Fitting an antibody to an acidic, proline-rich face of a DUF35 domain protein

The target was a DUF35 domain-containing protein from Actinomycetes, and the sequence shown may be one domain of a longer protein. The site posed two chemical problems side by side. One part was a run of loops rich in proline and studded with aspartates, where a binder must answer negative charge and also cover stiff, greasy rings. The other was a patch of strands lined with aromatic and aliphatic side chains, which offers little to a polar residue. The binder was an antibody Fv, a heavy-chain and a light-chain variable domain, numbered sequentially along each chain. Structures and outcomes alike were computed from models and interface scores; nothing was measured in the laboratory.

Target sequence: MSEATEPLPGSAKPLPDVDDPLTAPFWAAARESRLVLPRCTHCSYLQWPPEPVCPECRHTGRAWHEFPARGRLWSFAVYHRALDPAFAADVPYAVGLIELDAGRKMYGTMVGDPDALRVGRRVRAVFDPVNEDVTFVRWEVDDPEPAT
Starting antibody, the first working design: VH: QVQLLESGGKLVKPGGSLRLSCAASGFTFSNKSMIWIRQAPGKGLEWISYINGSGGNKIYADSLMGRFTISRDNAKNSLYLQMNSLRTEDTAVYYCARESVFMILPGLFFIYIRHWGQGTLVTVSS VL: DIVMTQSPLSLPVTPGEPASISCRSSQSLPFLFLDNRTEWYLQKPGQSPQLLIYLQQYKASGVPDRFSGSGSGTDFTLKISRVEAEDAGVYYCMQYDQGPYTFGGGTKVEIK

Computed backbone of the complex, before any changes:
């Protein structure tokens, strides 16, 4: 029985290419604690993740707009085994599918106790700087406190 | 604009050594992981080595059997591949490439290679 | 290492007809909400490889609509709905789920 080596290059967590024109405005805005997403210039379809060709009308133009970083938790999963070995130390972690107030869904890592997550809860973005170039958009439950 | 330019490929006898260079421009070199990919004549693509932005993590394909060393000089925006104990099966075009990551989630991401150099030919022959 | 097996190795195609290229991984690639673990590259004669499809379904800039990617689990497919002469070259799939990164053996598309 041989000892296995790590299957990924190095064990360092990968970081996004913030310079890719497809996503660069999203990452630039995240560094400023803003949620900026693209819309198709022809049909206004909110494109997340962005695509070279609009999935709704197949035109290629897009424009970037700021949106409230708020929504509802449409679904979620809790991972007790990491999807990628570089994240094995982070388990258990939760991934939410966020229905934005702007009407489109996006995935995001949930912060806080996974056992508190319920479908339909209000959520808001948490902007998490990990180095000078990269800030992640993560999500937390943001339900109003009960009225007294 | 991103540019990658390999150099140093030439004819070398079996058992010899050769150092390849890749000059990078148009991006913050120290922030990007770099890779070497080779292609033997008439054959497919083979990833051979990886180095992270700082140079602290280096990974090699098992097929190299410890004969190659990847390195970088971030002050000179340069990537290197030191090749020792060359064999005829190392004959290939060697491409320098910048790793690109599209991240959906910290645990779910995709590696793709948008930026390739033009390649430099290494021929190992008697 | 994850082995990526492409078929066919050679694909002669009449212009205007569809083409389909398969890529099979030696183990299942995890899926969350998209089948986007495979990238496709085209290498035209005498050129460096170029990114064609990434995230399994997204076309790189300038890639025509006739190209599409799909798949799940261990099986991935690149389709060309109507092959044109400029589509000739060698097509490679790639995965990165487990290091080292691995390419398929290539599929040479030839226009008859």
């Amino acid at each position: 029985m041989s000892e296995a080596t790590e299957p990924l290059p190095g064990s360092a967590k990968p970081l996004p290419d913030v310079d890719d024109p497809l996503t660069a405005p999203f990452w630039a805005a995240a560094r400023e604690s803003r949620l900026v997403l693209p819309r198709c210039t022809h049909c206004s379809y909110l494109q997340w993740p962005p695509e070279p060709v609009c999935p709704e009308c197949r035109h290629t133009g897009r424009a970037w707009h700021e949106f409230p970083a708020r929504g509802r938790l449409w679904s979620f999963a809790v991972y007790h085994r990491a999807l990628d070995p570089a994240f094995a130390a982070d388990v258990p972690y939760a991934v939410g599918l966020i229905e934005l107030d702007a009407g489109r869904k996006m995935y995001g890592t949930m912060v806080g106790d996974p056992d508190a997550l319920r479908v339909g809860r209000r959520v808001r973005a948490v902007f998490d700087p990990v180095n000078e170039d990269v800030t992640f958009v993560r999500w937390e439950v943001d339900d109003p406190e009960p009225a007294t | 604009q991103v540019q990658l330019l390999e150099s140093g490929g030439k004819l070398v006898k079996p058992g010899g050594s050769l150092r390849l260079s890749c000059a990078a421009s148009g991006f913050t070199f120290s922030n990007k992981s770099m890779i070497w990919i080779r292609q033997a004549p008439g054959k497919g693509l083979e990833w051979i080595s990886y180095i992270n932005g700082s140079g602290g993590n280096k990974i090699y394909a098992d097929s190299l059997m410890g004969r190659f060393t990847i390195s970088r000089d971030n002050a000179k925006n340069s990537l290197y591949l030191q090749m020792n104990s060359l064999r005829t099966e190392d004959t290939a075009v060697y491409y320098c490439a910048r790793e690109s990551v599209f991240m959906i989630l910290p645990g779910l991401f995709f590696i793709y290679i948008r930026h390739w150099g033009q390649g430099t030919l290494v021929t190992v022959s008697s | 290492d994850i082995v990526m097996t492409q078929s066919p190795l050679s694909l002669p195609v009449t212009p205007g007809e569809p083409a389909s290229i398969s890529c099979r991984s030696s183990q299942s690639l995890p899926f969350l909400f998209l089948d986007n673990r495979t990238e496709w590259y085209l290498q035209k004669p005498g050129q460096s490889p170029q990114l064609l499809i990434y995230l399994q379904q997204y076309k790189a800039s300038g890639v025509p609509d006739r190209f599409s990617g799909s798949g799940s689990g261990t099986d991935f497919t690149l389709k060309i709905s109507r092959v044109e002469a400029e589509d000739a070259g060698v097509y490679y799939c790639m995965q990165y789920d487990q290091g080292p990164y691995t390419f398929g053996g290539g599929t040479k598309v030839e226009i008859k």

In the starting model, the long third loop of the heavy-chain (CDR-H3) supplied most of the contacts. Heavy-chain Arg98 paired with target Asp17, and heavy-chain Arg114 with target Asp20. Each design below was compared with the working design of its moment.

1. The first design combined heavy-chain I104L with light-chain L32P and Y58W. Heavy-chain Ile104, in CDR-H3, and light-chain Leu32, in CDR-L1, had no steady contact with the target. Light-chain Tyr58, in CDR-L2, lay against target Glu51 and Pro52. The trio was predicted to bind more weakly, so the working design stayed as it was. None of the new side chains was placed reliably, and the contacts do not show which substitution was at fault.

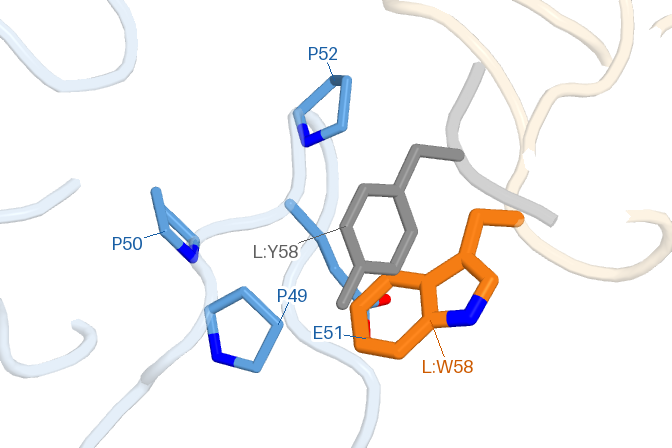
Light-chain Y58W near target Pro49, Pro50, Glu51 and Pro52, with the old side chain gray, the new one orange and the target's residues blue. Here and below, any dashes link polar atoms that lie close in one sampled model; a bond that most other predictions lack is treated as absent in the text.

2. Next came heavy-chain Y112N with light-chain Y54F. Heavy-chain Tyr112, near the end of CDR-H3, hydrogen-bonded to target Asp20, while light-chain Tyr54, a framework residue, rested on target Leu22. By the model, this design was less likely to bind, and it was set aside. The new contacts could not be read with confidence. Both substitutions removed a tyrosine hydroxyl near an acidic loop, which may have contributed, but the pair was not separated.

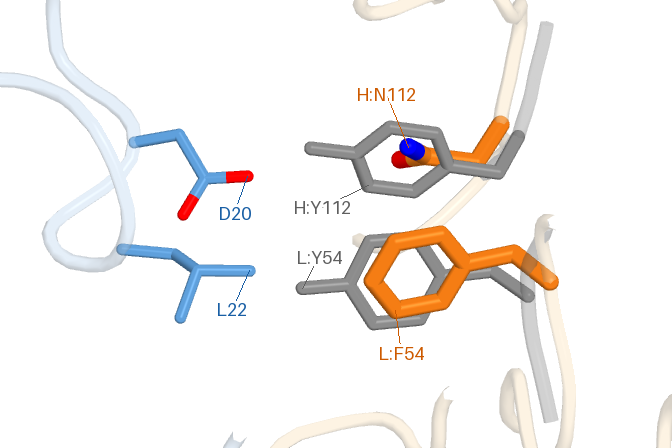
Light-chain Y54F and heavy-chain Y112N, laid onto the earlier design's pose, with target Asp20 and Leu22.

3. Heavy-chain Tyr112 changed again, this time as Y112T, alongside light-chain F33L. The tyrosine still held its hydrogen bond to target Asp20, and light-chain Phe33, in CDR-L1, covered target Tyr107. The combination was predicted to be damaging, and the working design was kept. Neither replacement had a dependable pose. Both were smaller than the aromatic residues they replaced, so lost reach is a plausible reason, though the blame cannot be divided.

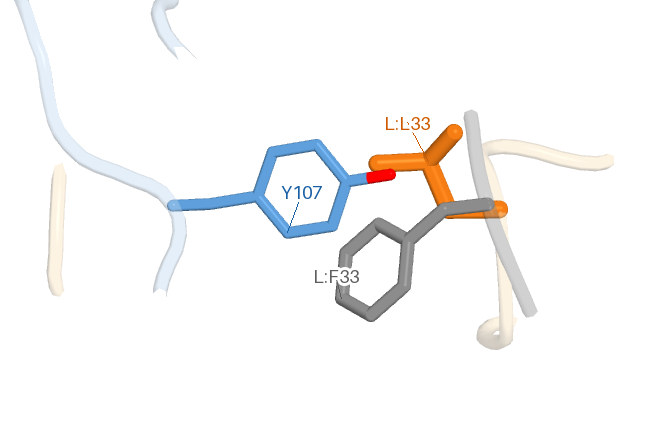
Light-chain F33L, laid onto the earlier design's pose, with target Tyr107.

4. This design carried heavy-chain L105F and L108F, both in CDR-H3. Leu105 sat against target Val95, Tyr107 and Gly108; Leu108 had no steady partner. Together they were predicted to be advantageous, and both were carried forward. Phe105 now covered target Leu83, Val95, Tyr107 and Thr109, while Phe108 only grazed Leu83. A larger aromatic surface against this nonpolar patch probably helped, with Phe105 making the more substantial contacts.

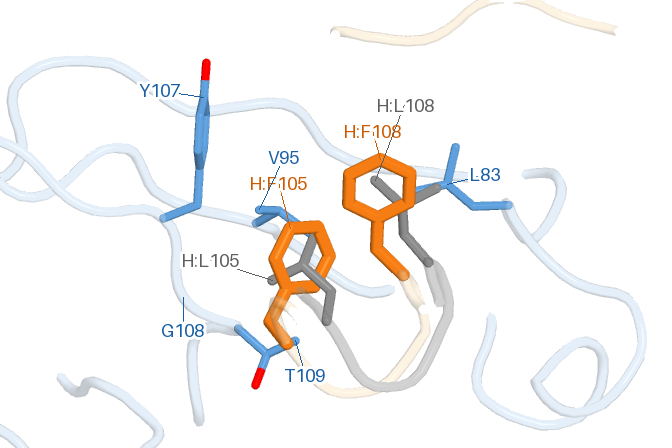
Heavy-chain L105F and L108F with target Leu83, Val95, Tyr107, Gly108 and Thr109.

5. Heavy-chain R98T and F109S were introduced together. Arg98, at the start of CDR-H3, formed salt bridges with target Asp17 and Asp19, and Phe109, further along the loop, covered target Pro14, Asp84 and Phe87. The pair was predicted to bind much more weakly, so neither was kept. The model gave no trustworthy contacts for the replacements. Threonine has no positive charge to offer the aspartates and serine has little nonpolar surface; either loss could have mattered.

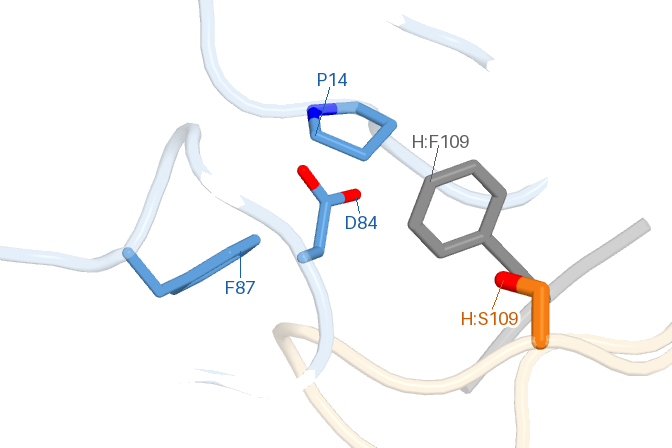
Heavy-chain F109S with target Pro14, Asp84 and Phe87.

6. Here heavy-chain K58T, in CDR-H2, was joined by S100R, in CDR-H3. Lys58 had no steady contact, whereas Ser100 hydrogen-bonded to target Asp17 and lay against it. By the model, the result was far less likely to bind, and the working design did not change. No reliable new contacts emerged. Arginine's positive charge might seem welcome beside an aspartate, so its much greater size is the likelier problem, if S100R was the cause.

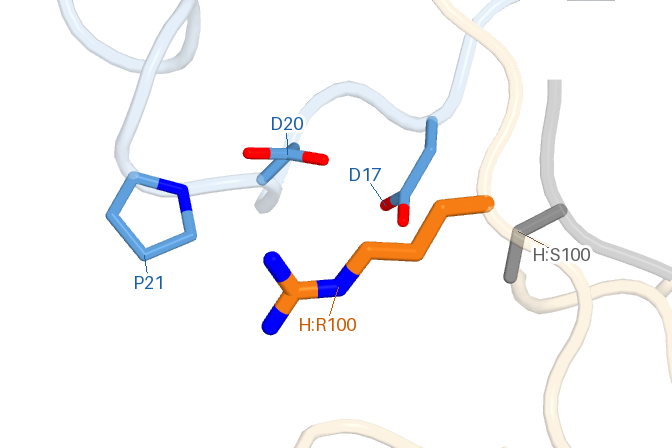
Heavy-chain S100R with target Asp17, Asp20 and Pro21.

7. Heavy-chain G107P, in CDR-H3, was paired with light-chain L34G, in CDR-L1. Gly107 made only slight contact with target Leu83, Asp84 and Phe87, and Leu34 made none that was steady. The two were predicted to be tolerated, with no clear change either way, and were not carried forward. Pro107 now covered target Phe87 and Tyr93, and Phe108 reached Tyr79, but Phe105 gave up Leu83 as it gained Gly108. The contacts do not explain why these shifts brought no net benefit.

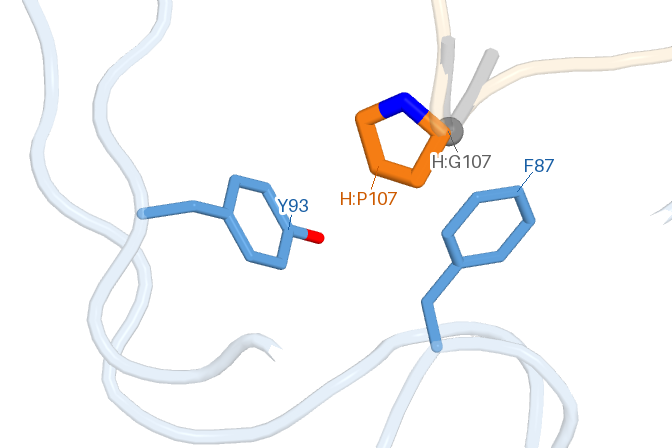
Heavy-chain G107P with target Phe87 and Tyr93.

8. Heavy-chain G107P returned, now with I104L in place of the light-chain substitution. In the working design Ile104 touched target Pro49, and Gly107 again had only its slight contacts. This version was predicted to bind more tightly, and both substitutions entered the working design. Leu104 spread over target Trp48, Pro49 and Pro50, while Pro107 made the same contacts with Phe87 and Tyr93 as before. The broader nonpolar contact of Leu104 may account for the gain, but I104L was never tried alone.

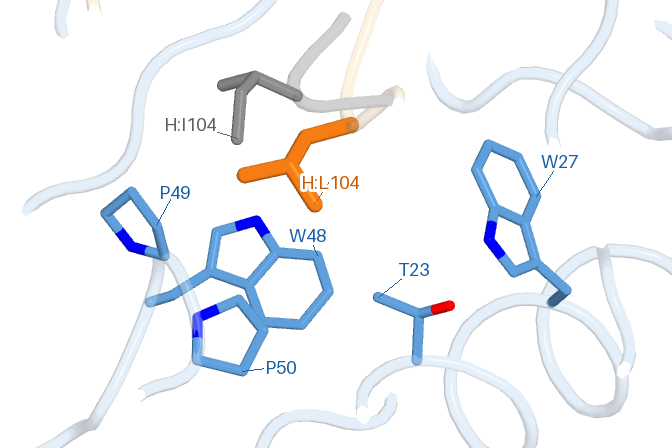
Heavy-chain I104L with target Thr23, Trp27, Trp48, Pro49 and Pro50.

9. Two more CDR-H3 positions changed at once: heavy-chain S100F and F105G. Ser100 hydrogen-bonded to target Asp17, and Phe105 covered target Val95, Tyr107 and Gly108. The outcome was a large predicted loss of binding, and the working design stood. Neither new residue settled into a dependable contact. Glycine has no side chain with which to cover the nonpolar patch, and phenylalanine cannot replace serine's hydrogen bond; the two effects were not separated.

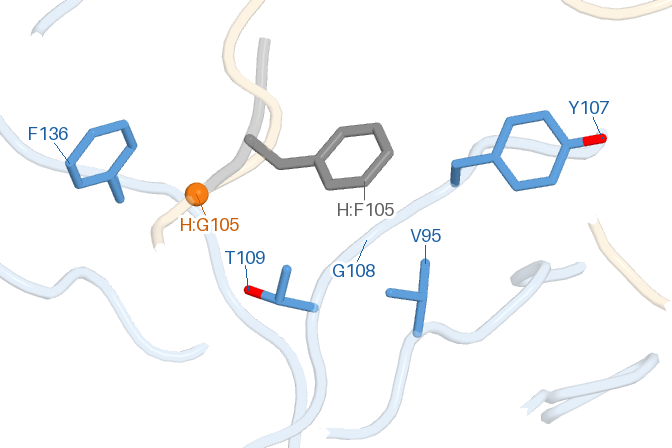
Heavy-chain F105G with target Val95, Tyr107, Gly108, Thr109 and Phe136.

10. Heavy-chain V101R, L104M and P107L came as a set. Val101 lay against target Pro14, Leu15 and Pro16 and shared a backbone hydrogen bond with Asp17; Leu104 covered Trp48, Pro49 and Pro50; Pro107 covered Phe87 and Tyr93. The set was predicted to be severely damaging, and all three were dropped. Their new contacts were not resolved. Arginine puts a long, charged chain where a compact nonpolar one had been, which is one likely reason, though the other two changes may share the blame.

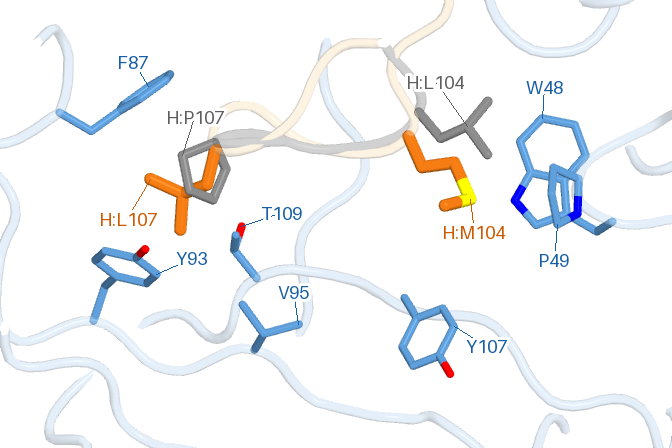
Heavy-chain L104M and P107L with target Trp48, Pro49, Phe87, Tyr93, Val95, Tyr107 and Thr109.

11. This design combined heavy-chain N31Y in CDR-H1, S54N in CDR-H2 and F109Y in CDR-H3. Asn31 hydrogen-bonded to target Asp133, Ser54 touched nothing steadily, and Phe109 covered Pro14, Asp84 and Phe87. By the model, the trio was more likely to bind, and all three were carried forward. Tyr31 lay against Asn131 and Asp133, Asn54 met the loop from Leu8 to Ala12, and Tyr109 kept its old contacts while adding a hydrogen bond to Asp84. More polar groups that also offer surface plausibly suited these loops, but credit belongs to the group.

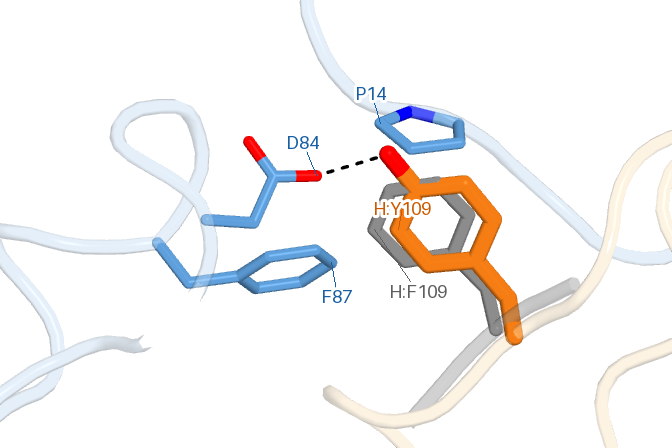
Heavy-chain F109Y with target Pro14, Asp84 and Phe87.

12. Heavy-chain V101G was tried with light-chain F33I. Val101 still covered target Pro14, Leu15 and Pro16 and kept its backbone hydrogen bond with Asp17, while Phe33 had no steady contact in this working design. The pair was predicted to bind far more weakly and was discarded. No confident contacts replaced the old ones. Loss of valine's nonpolar side chain beside the prolines is the likelier reason, although F33I was not ruled out.

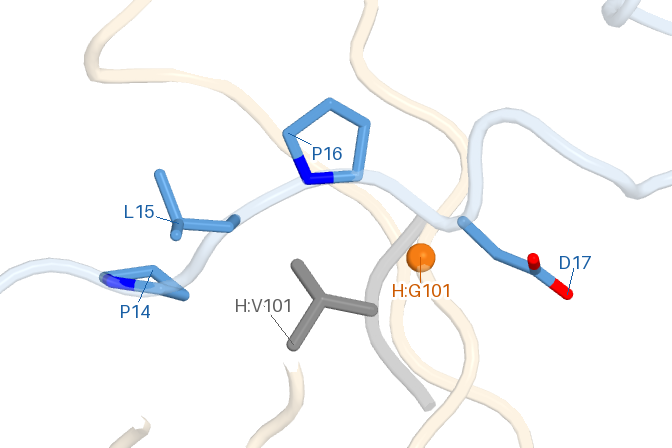
Heavy-chain V101G with target Pro14, Leu15, Pro16 and Asp17.

13. Heavy-chain S100N appeared with light-chain Q57S, in CDR-L2. Ser100 hydrogen-bonded to target Asp17; Gln57 had no steady contact. Tighter binding was predicted, and both became part of the working design. Asn100 kept the hydrogen bond and also lay against Asp17, whereas Ser57 still touched nothing. Asparagine's slightly larger polar side chain may therefore explain the gain, which came despite the loss of hydrogen bonds from heavy-chain Tyr31, Lys32 and Asn74 to the target's backbone.

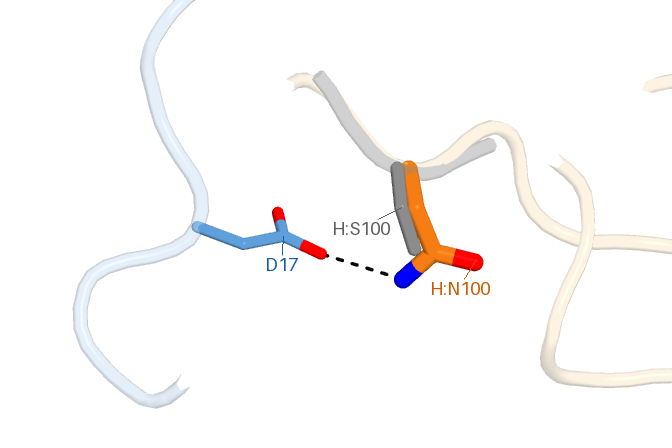
Heavy-chain S100N with target Asp17.

14. Heavy-chain Y31L was combined with light-chain S57I. Tyr31 lay against target Leu8, Asn131, Glu132 and Asp133, and Ser57 had no steady contact. This was predicted to be strongly damaging, so the working design was retained. The modelled pose shifted, Leu31 kept only Asp133, and several hydrogen bonds from nearby heavy-chain loops to target Ser11 and Ala12 disappeared. Leucine is a purely nonpolar replacement in an acidic, polar setting, a probable reason for the loss; Ile57 made no steady contact.

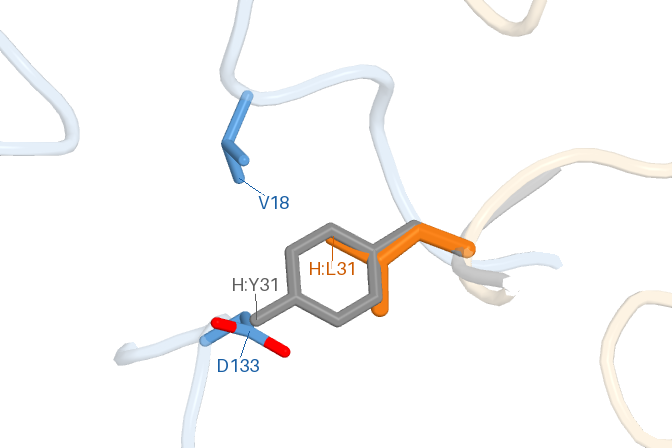
Heavy-chain Y31L, the old binder laid onto the new pose, with target Val18 and Asp133.

15. Light-chain F31K, in CDR-L1, and Y58M, in CDR-L2, were made together. Phe31 had no steady contact, and Tyr58 covered target Leu22, Glu51 and Pro52. The predicted binding was essentially unchanged, and the substitutions were not adopted. Lys31 also found no steady partner, while Met58 covered the same three target residues as the tyrosine. That preserved contact fits the neutral result.

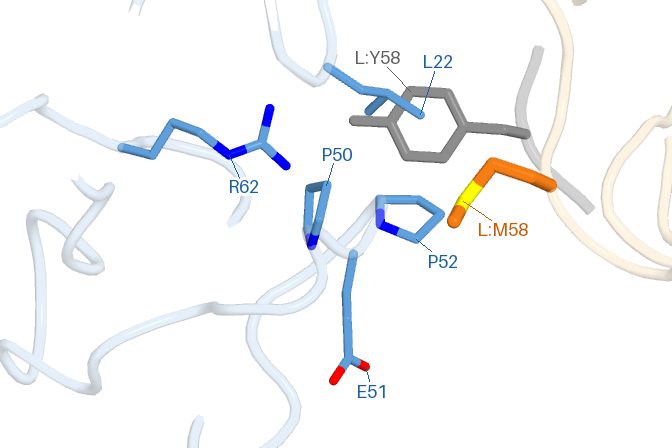
Light-chain Y58M with target Leu22, Pro50, Glu51, Pro52 and Arg62.

The best design overall was therefore the thirteenth, predicted to bind far more tightly than the starting antibody. It carried heavy-chain N31Y, S54N, S100N, I104L, L105F, G107P, L108F and F109Y, with light-chain Q57S.

Final antibody sequence: VH: QVQLLESGGKLVKPGGSLRLSCAASGFTFSYKSMIWIRQAPGKGLEWISYINGNGGNKIYADSLMGRFTISRDNAKNSLYLQMNSLRTEDTAVYYCARENVFMLFPPFYFIYIRHWGQGTLVTVSS VL: DIVMTQSPLSLPVTPGEPASISCRSSQSLPFLFLDNRTEWYLQKPGQSPQLLIYLQSYKASGVPDRFSGSGSGTDFTLKISRVEAEDAGVYYCMQYDQGPYTFGGGTKVEIK

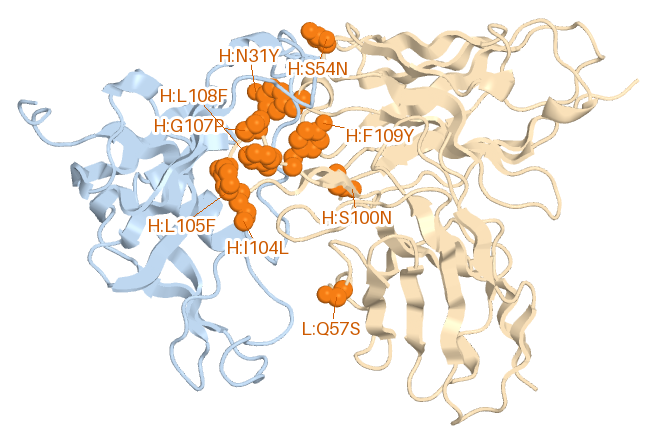
The whole final complex, with the target pale blue, the binder pale orange and the side chains that differ from the start shown as orange spheres.

What this target wants, as far as the predictions show, is a heavy-chain CDR-H3 that answers acid at its ends and covers nonpolar surface in between. Near target Asp17, they favor a basic residue at heavy-chain 98 and a small polar one at 100, with asparagine the best seen; the designs with arginine or phenylalanine at 100 fared badly. Position 101 favors a compact nonpolar side chain against the prolines, since designs with arginine or glycine there both lost heavily. Leucine at 104, phenylalanine at 105 and proline at 107 suit the tryptophan, proline and aromatic surfaces, and tyrosine at 109 adds a hydrogen bond to Asp84. Tyrosine at 112 appears worth keeping for Asp20. Outside that loop, tyrosine at heavy-chain 31 and asparagine at 54 fit the polar loops, while leucine at 31 is best avoided. Light-chain 58 seems to accept methionine as well as tyrosine, whereas tryptophan appeared only in a weaker combination. Most of these substitutions were tested in company, so each preference is a lead to be tested singly, not a settled rule.